# Designing a nanobody against a DUF7673 protein

The target is a DUF7673 domain-containing protein from Pseudomonadota.

Target sequence: MRPDQMTATERAALERLLEHARGDTHQSRRVADFLLAWWNAGACGAYDLTTGWAVDEAIAEDLCVVFRLATRANSYPDTLGYGPQFEAVVRSWRPELVKEH

Starting nanobody, numbered sequentially along the chain: QVQLQESGGGLVQAGGSLRLSCAASAANFGLYSFGWYRQAPGKERAAAAAADHHGQTTAADSVKGRFTISRDNAKNTVYLQMNSLKPEDTAVYYCAARFRFNPDVVYWGQGTQVTVSS

In silico complex, binder last:
Amino acid sequence: MRPDQMTATERAALERLLEHARGDTHQSRRVADFLLAWWNAGACGAYDLTTGWAVDEAIAEDLCVVFRLATRANSYPDTLGYGPQFEAVVRSWRPELVKEH
Amino acid sequence: QVQLQESGGGLVQAGGSLRLSCAASAANFGLYSFGWYRQAPGKERAAAAAADHHGQTTAADSVKGRFTISRDNAKNTVYLQMNSLKPEDTAVYYCAARFRFNPDVVYWGQGTQVTVSS
């Protein structure tokens, strides 16, 4: 998928989730876990669907939109132009992974 | 710090195949990109194939359709499958690695010789 094939609704949902992941709350962590499972599940962990029970309804709706996006895109967020933003999520929520040790 | 060890080189007749291996000693192997480079006598080292940390691959035009890079994250190993080999593929082949979060540093293996006879 090219970035211009992304709908305005999908782009807005993804950007809201990326902003939530910049926070330091329990919900921020759950959003980060979702995003990073798309970015690299092998390194960052898979997503536990039951964590969606503990997020606000607006976040849960955005998770559904972005899950559909990730499924139909058949590509990683880097290819959609979100590489730096997802790397920031890794630095915040998986800091051990940014070290080579 | 990453150490890379290539193996699988040797002498092969034109039209033949070889599979090169690169064993990597890396924590977080899945966050490295890898490449195979080659250097023929009297020439500069040139990229042959690369695999990013998602497993997406590229290949130089001169080897497209003949060489395939792959990675096995469970075994911390990168492969180069070389098919339909030609005498011009004769070179020392090097494995290289780059960490996603320190991309200016490149780690190199010692190289393995591939010789293709006509």

All structures and changes in binding described here are computational predictions, and none has been confirmed by measurement.

## The binding loops around target W39 and L97

What does F101Y, in the nanobody's CDR3, do to the starting design? It is predicted to weaken binding greatly. Binder F101 lies among target W39, E87, V90, R91 and V98, and with tyrosine there the complex cannot be modelled reliably. The only addition is a hydroxyl, which may be costly to bury among these largely nonpolar surfaces.

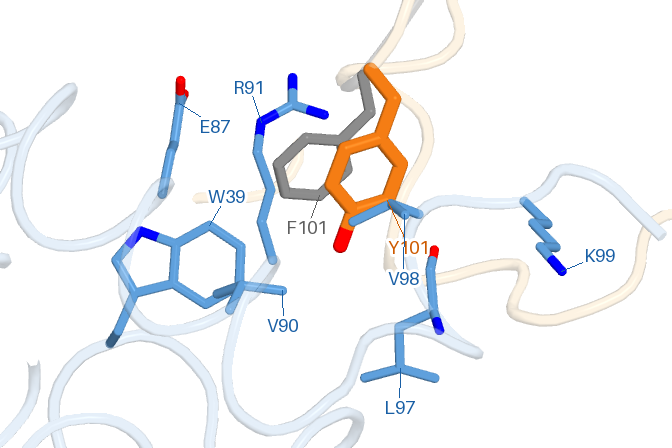
F101Y laid onto the earlier pose near target W39, V90 and V98, with the old side chain gray, the new one orange and target residues blue. These views use one predicted model apiece and draw its polar contacts as dashes; the description keeps to bonds found in a majority of the models.

How about H54R in CDR2 together with P103K in CDR3? The calculation strongly disfavors the pair. Binder H54 rests against target W39 and Y76 and hydrogen bonds to D78 and the W39 backbone, while binder P103 makes no lasting contact. No dependable arrangement emerges, so we cannot separate a poor fit at 54 from a loop loosened by losing proline.

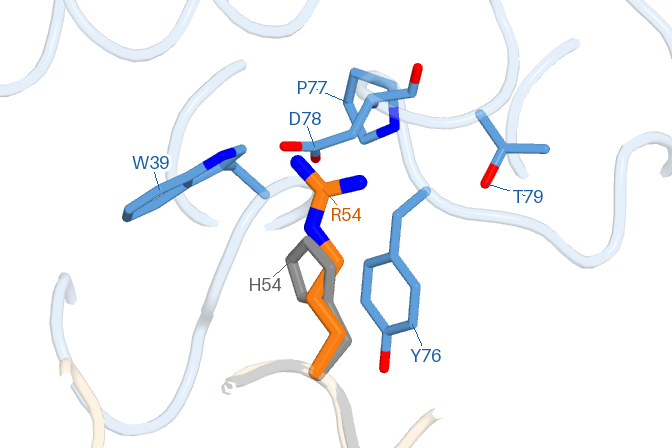
H54R laid onto the earlier pose beside target W39, Y76 and D78.

Suppose we introduce opposite charges, with Y32E in CDR1 and F99R in CDR3? The result is a large predicted loss. Binder Y32 only grazes target E100, whereas binder F99 lies along target V98, K99 and E100. The new binding geometry is uncertain, but glutamate might repel target E100, and arginine gives up a flat packing surface.

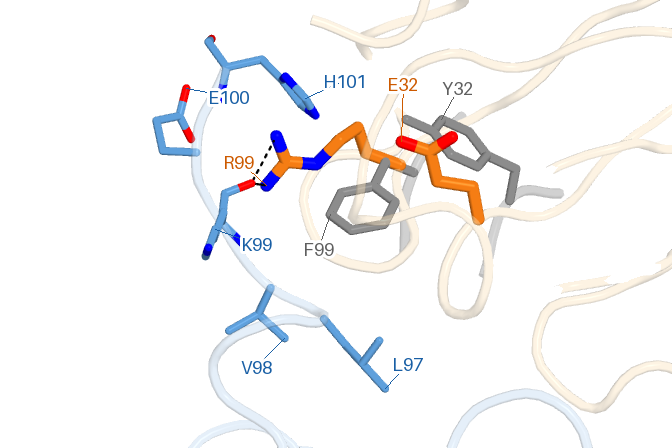
F99R and Y32E beside the target stretch from L97 to H101.

What if both mutations fall in CDR1, as L31Q and Y32F? This design is predicted to bind much more weakly. Binder L31 nestles against target W39, A43 and L97, a nonpolar patch that probably suits glutamine poorly. But binder Y32 also loses its hydroxyl near target E100, and without a trustworthy structure the explanation stays tentative.

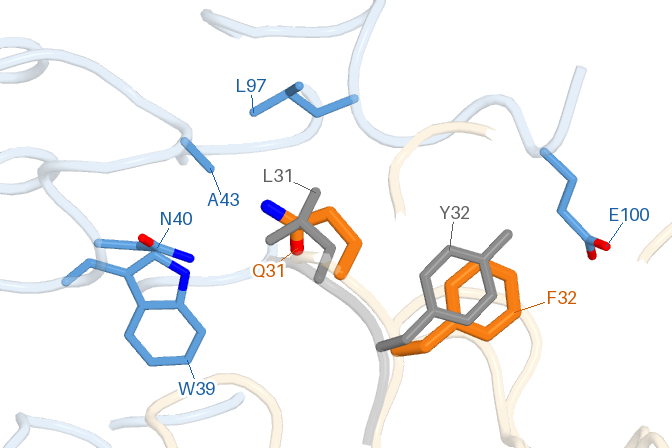
L31Q and Y32F with target W39, A43, L97 and E100.

How does N28K in CDR1 fare alongside F99I in CDR3? Together they are predicted to diminish binding. Binder N28 touches target L97 and hydrogen bonds to the backbone of target K99. Lysine may be too long to reproduce that bond, and isoleucine replaces a flat ring with a branched chain, though the model cannot place this design with confidence.

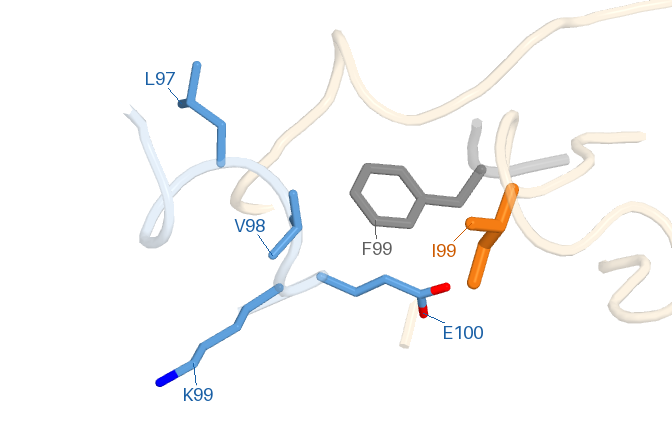
F99I laid onto the earlier pose near target V98, K99 and E100.

What happens with L31V in CDR1 and R100H in CDR3? The calculation favors this design, which becomes the incumbent, our best so far, and both mutations carry forward. Binder V31 keeps contact with target W39 and L97 but no longer reaches A43. Binder R100 forms salt bridges with target D78 and E87; histidine instead sits against W39 and E87 and hydrogen bonds to E87. Elsewhere, binder V105 meets target E100, and binder F101 leaves target R91.

Close packing may be worth more here than salt bridges, whose charges must shed water to pair. Neither mutation is tested alone, however, so the credit belongs to the pair.

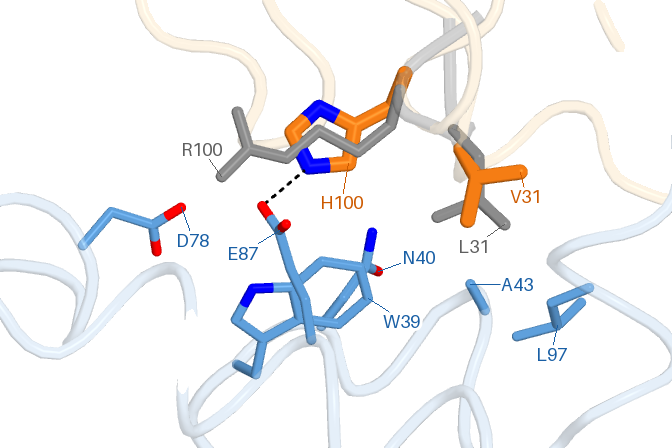
L31V and R100H with target W39, D78, E87 and L97.

## The aromatic side chains facing target W39, V98 and E100

Starting from this incumbent, what follows from Y32M in CDR1 and F101G in CDR3? Predicted binding falls sharply. Binder F101 touches target W39, E87, V90, L97 and V98, while binder Y32 only brushes target E100. The design has no reliable placement. Glycine plausibly leaves a cavity and a floppier loop, although methionine may contribute too.

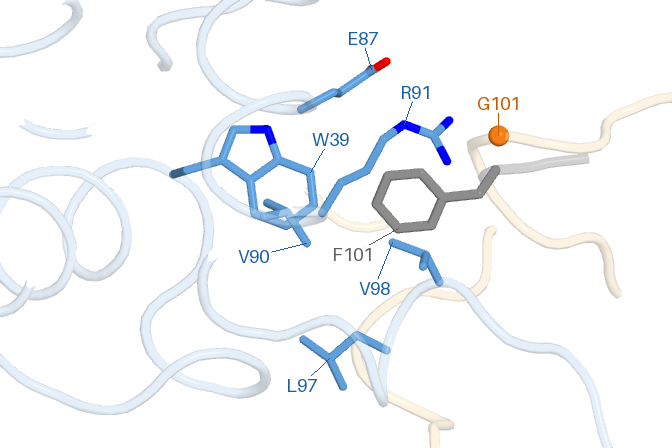
F101G laid onto the earlier pose among target W39, V90, L97 and V98.

And if CDR3 receives F99L and F101E? The pair is heavily disfavored by the calculation. Both original rings touch target V98, and their replacements yield no convincing complex. Glutamate at binder position 101 would bring a negative charge into nonpolar surroundings and close to target E87, a likely penalty whatever the leucine does.

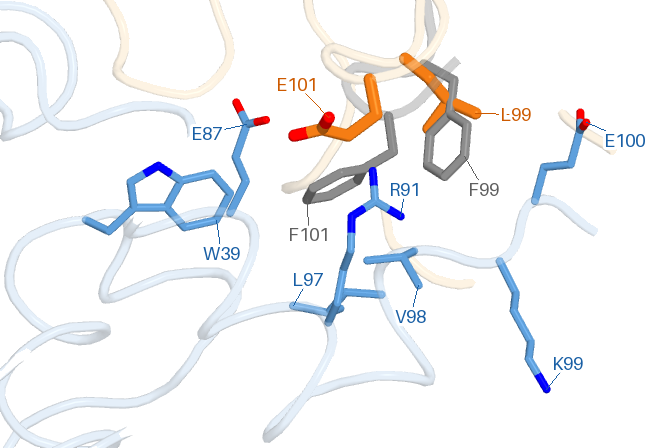
F101E and F99L laid onto the earlier pose near target W39, E87 and V98.

What do we get from H53F in CDR2 with F99H in CDR3? We get a predicted gain, and both mutations join the incumbent. Binder H53 touches target W39 and makes a backbone hydrogen bond to N40; phenylalanine lies against both residues. Binder H99 retains contact with target V98 and E100, gives up K99, and adds a hydrogen bond to the L97 backbone.

Meanwhile binder Y32 gains a hydrogen bond to target E100, binder V105 leaves that residue, and binder N28 loses its bond to the target K99 backbone. A more hydrophobic ring at 53 and a hydrogen-bonding ring at 99 could each help.

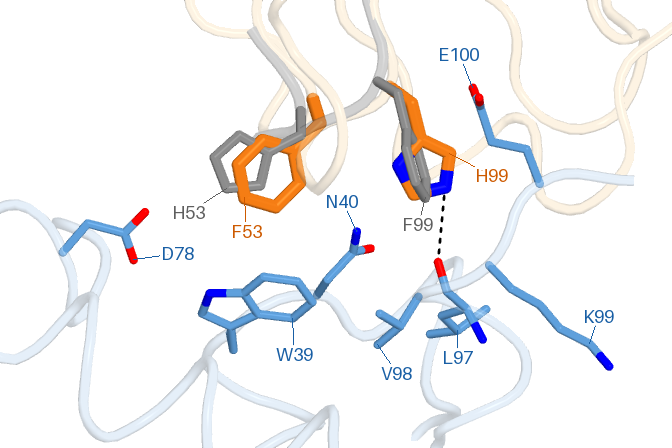
F99H and H53F with target W39, N40, L97 and V98.

What does Y107I do at the end of CDR3? Predicted binding is essentially unchanged, so the incumbent keeps tyrosine. Binder Y107 touches and hydrogen bonds to target E100, while isoleucine makes no persistent contact. Binder Y32 also loses its bond to target E100, and binder H54 and Q56 lose contacts with target Y76. These interactions apparently add little on balance.

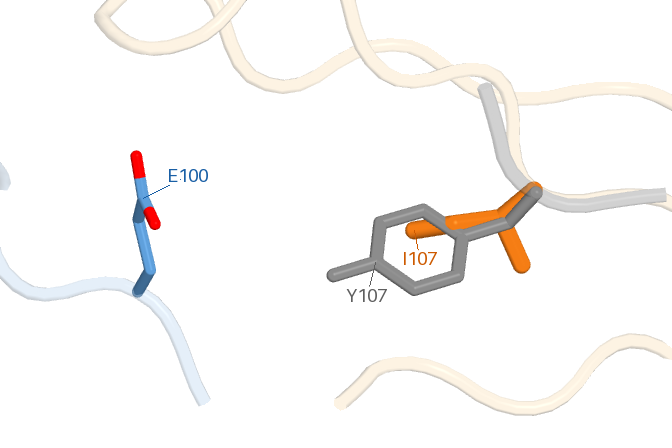
Y107I beside target E100.

How does F101L in CDR3 compare? It is predicted to bind more tightly, and leucine is carried forward in the new incumbent. The phenylalanine contacts target W39, E87, V90, R91 and V98; leucine settles against E87, L97 and V98, with a backbone hydrogen bond to R91.

The effects reach CDR1, where binder A27 gains contact with target K99 and a backbone-to-backbone bond with target E100, and binder N28 recovers its bond to the K99 backbone. In exchange, binder V31 leaves target L97, and binder Y32 and H54 lose bonds to target E100 and Y76, respectively. Perhaps a smaller side chain that is still hydrophobic lets the loops seat differently.

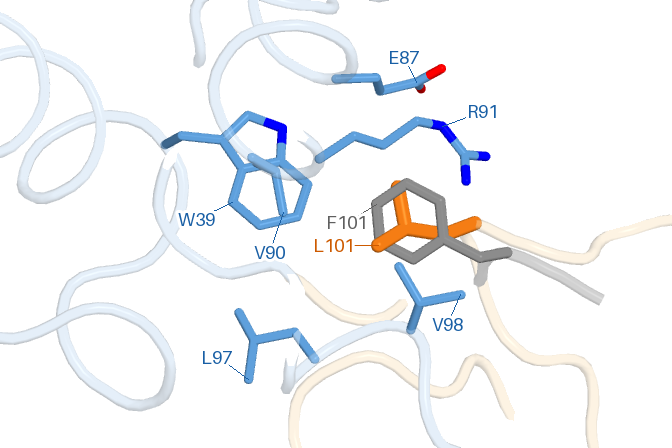
F101L among target W39, E87, R91, L97 and V98.

## Hydrogen bonds to the target backbone

With leucine in place, what is the effect of N28R in CDR1? A large loss is predicted. Binder N28 now hydrogen bonds to the backbone of target E96, L97 and K99, and the arginine design finds no well-defined binding position. A compact amide that both donates and accepts hydrogen bonds probably fits this backbone as a long cation cannot.

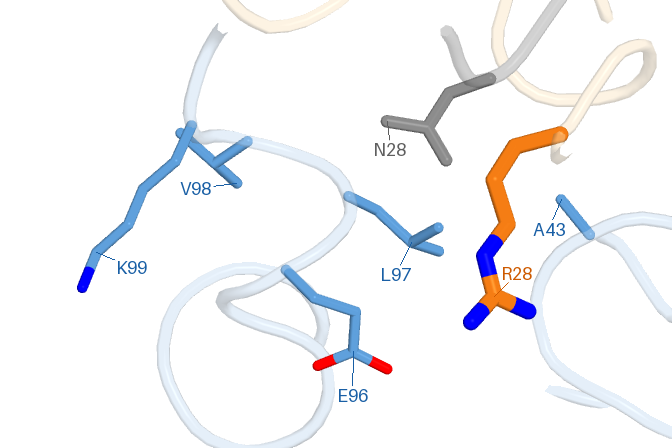
N28R near target E96, L97 and K99.

What about N102K in CDR3? It is predicted to diminish binding severely. Binder N102 hydrogen bonds to the target V98 backbone and to E100. Lysine keeps the V98 bond but loses E100, despite their opposite charges. Binder A27 also parts from target K99 and E100, and binder V31 from target W39, suggesting that the longer chain disturbs the wider fit.

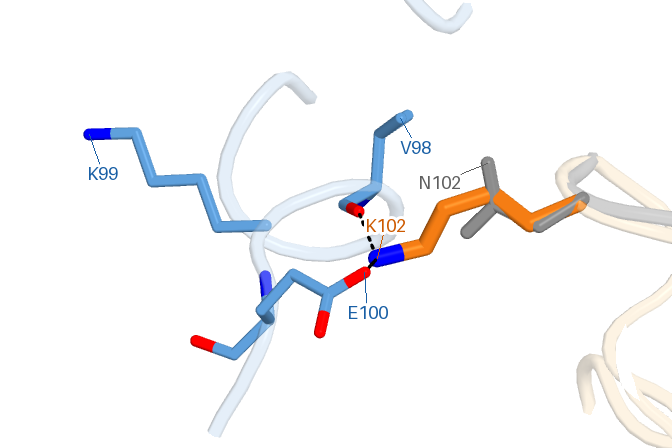
N102K with target V98, K99 and E100.

How does H54R in CDR2 behave on its own? The calculation strongly disfavors it. Arginine preserves histidine's contacts with the target W39 backbone and Y76, and turns the hydrogen bond with D78 into a salt bridge. Binder H100 and L101 even gain contact with target W39.

These local contacts do not explain the result. The cost may lie further away, since binder G30, V31 and Q56 lose their hold on target N40, W39 and Y76, respectively.

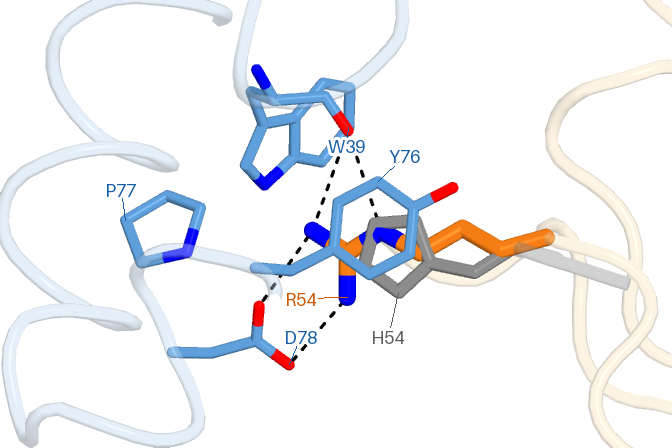
H54R beside target W39, Y76 and D78.

## Target E87, W39 and the stretch around L97

What happens when H100E puts an acid into CDR3? The calculation sees little difference, and the incumbent stays. Binder H100 touches and hydrogen bonds to target E87, whereas glutamate places a like charge close to it. We might expect repulsion to cost something, so the contacts leave this tolerance unexplained.

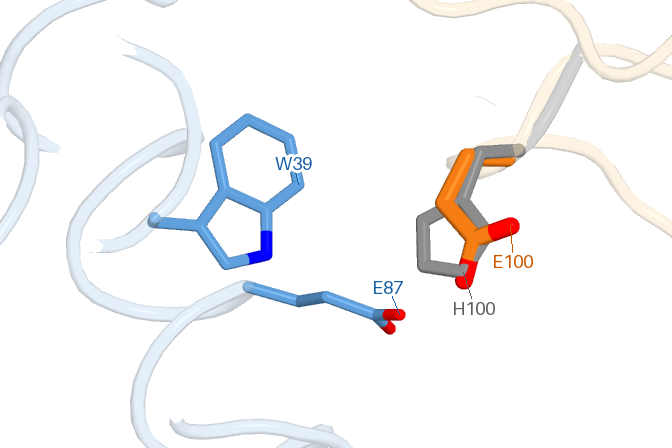
H100E near target W39 and E87.

Where does F53I in CDR2 take us? It is predicted to weaken binding. Both side chains touch target W39, and binder H54 and L101 gain contacts with target W39 and V90, respectively. However, binder A27 loses target K99 and E100, and binder N28 loses its bond to the K99 backbone. A flat ring against the tryptophan may position the nanobody better than a branched chain does.

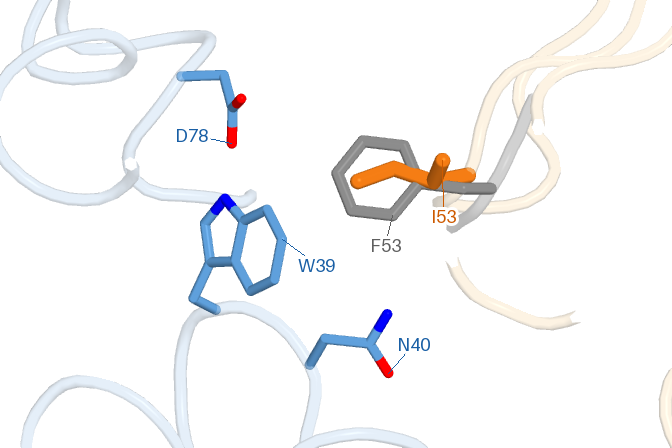
F53I with target W39, N40 and D78.

Suppose we combine G30R in CDR1 with H100Y in CDR3? This design is predicted to bind more weakly. Binder position 30 trades a backbone hydrogen bond to target N40 for contact with G42 and A43. Tyrosine lies against target W39 and E87 and bonds to the G83 backbone in place of E87. Binder H54 gains target W39, but binder L101 leaves target L97 and binder N102 loses its bond to the target V98 backbone. Added bulk at either site may displace CDR3.

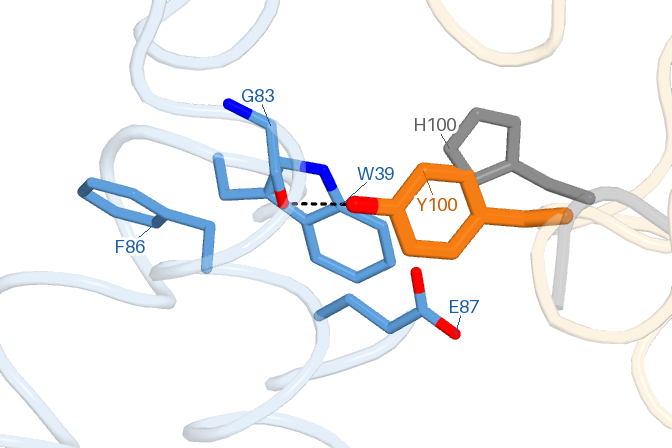
H100Y among target W39, G83, F86 and E87.

And what does N28T do in CDR1? The answer is a predicted loss. Threonine still touches target L97 and forms a hydrogen bond to target E100, but asparagine's bonds to the E96, L97 and K99 backbone disappear. Binder A27 also loses its contacts along target K99 to H101. Being small and polar seems insufficient without the amide's reach and geometry.

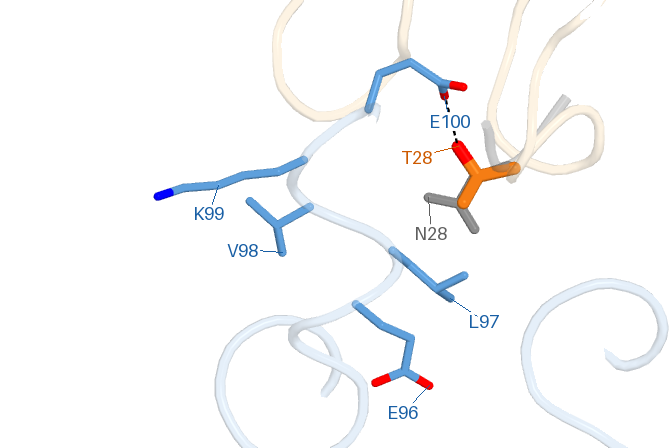
N28T beside target E96, L97, K99 and E100.

## The whole interface

The best design overall carries L31V, H53F, F99H, R100H and F101L. It is predicted to bind far more tightly than the starting nanobody, with moderate confidence in the modelled interface.

Final sequence: QVQLQESGGGLVQAGGSLRLSCAASAANFGVYSFGWYRQAPGKERAAAAAADFHGQTTAADSVKGRFTISRDNAKNTVYLQMNSLKPEDTAVYYCAARHHLNPDVVYWGQGTQVTVSS

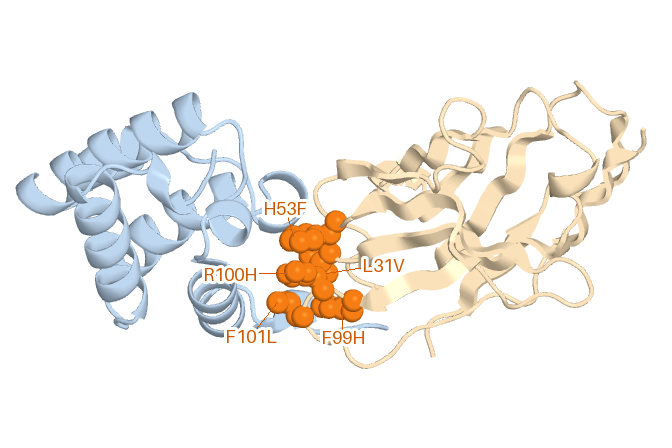
The final complex, with the target pale blue, the binder pale orange and side chains that differ from the start as orange spheres.

So what does this target want from a binder? The predictions favor a hydrophobic side chain at binder position 101, against target L97 and V98. Leucine is preferred to phenylalanine, tyrosine is strongly disfavored, and designs containing glycine or glutamate there fare badly. Beside target W39, they favor phenylalanine over isoleucine at binder position 53. Binder V31, H99 and H100 belong to favored designs, but each arrives with a partner mutation, and position 100 accepts glutamate about as well as histidine.

Around this packing, the predictions favor compact hydrogen-bonding side chains: binder N28 for the target backbone at E96, L97 and K99, binder N102 for target V98 and E100, and binder H54 for target W39 and D78. Binder Y107 appears to matter less. The substitutions to avoid are long, positively charged side chains at 28, 54 and 102, which are disfavored wherever tried, even when an acidic target residue lies within reach.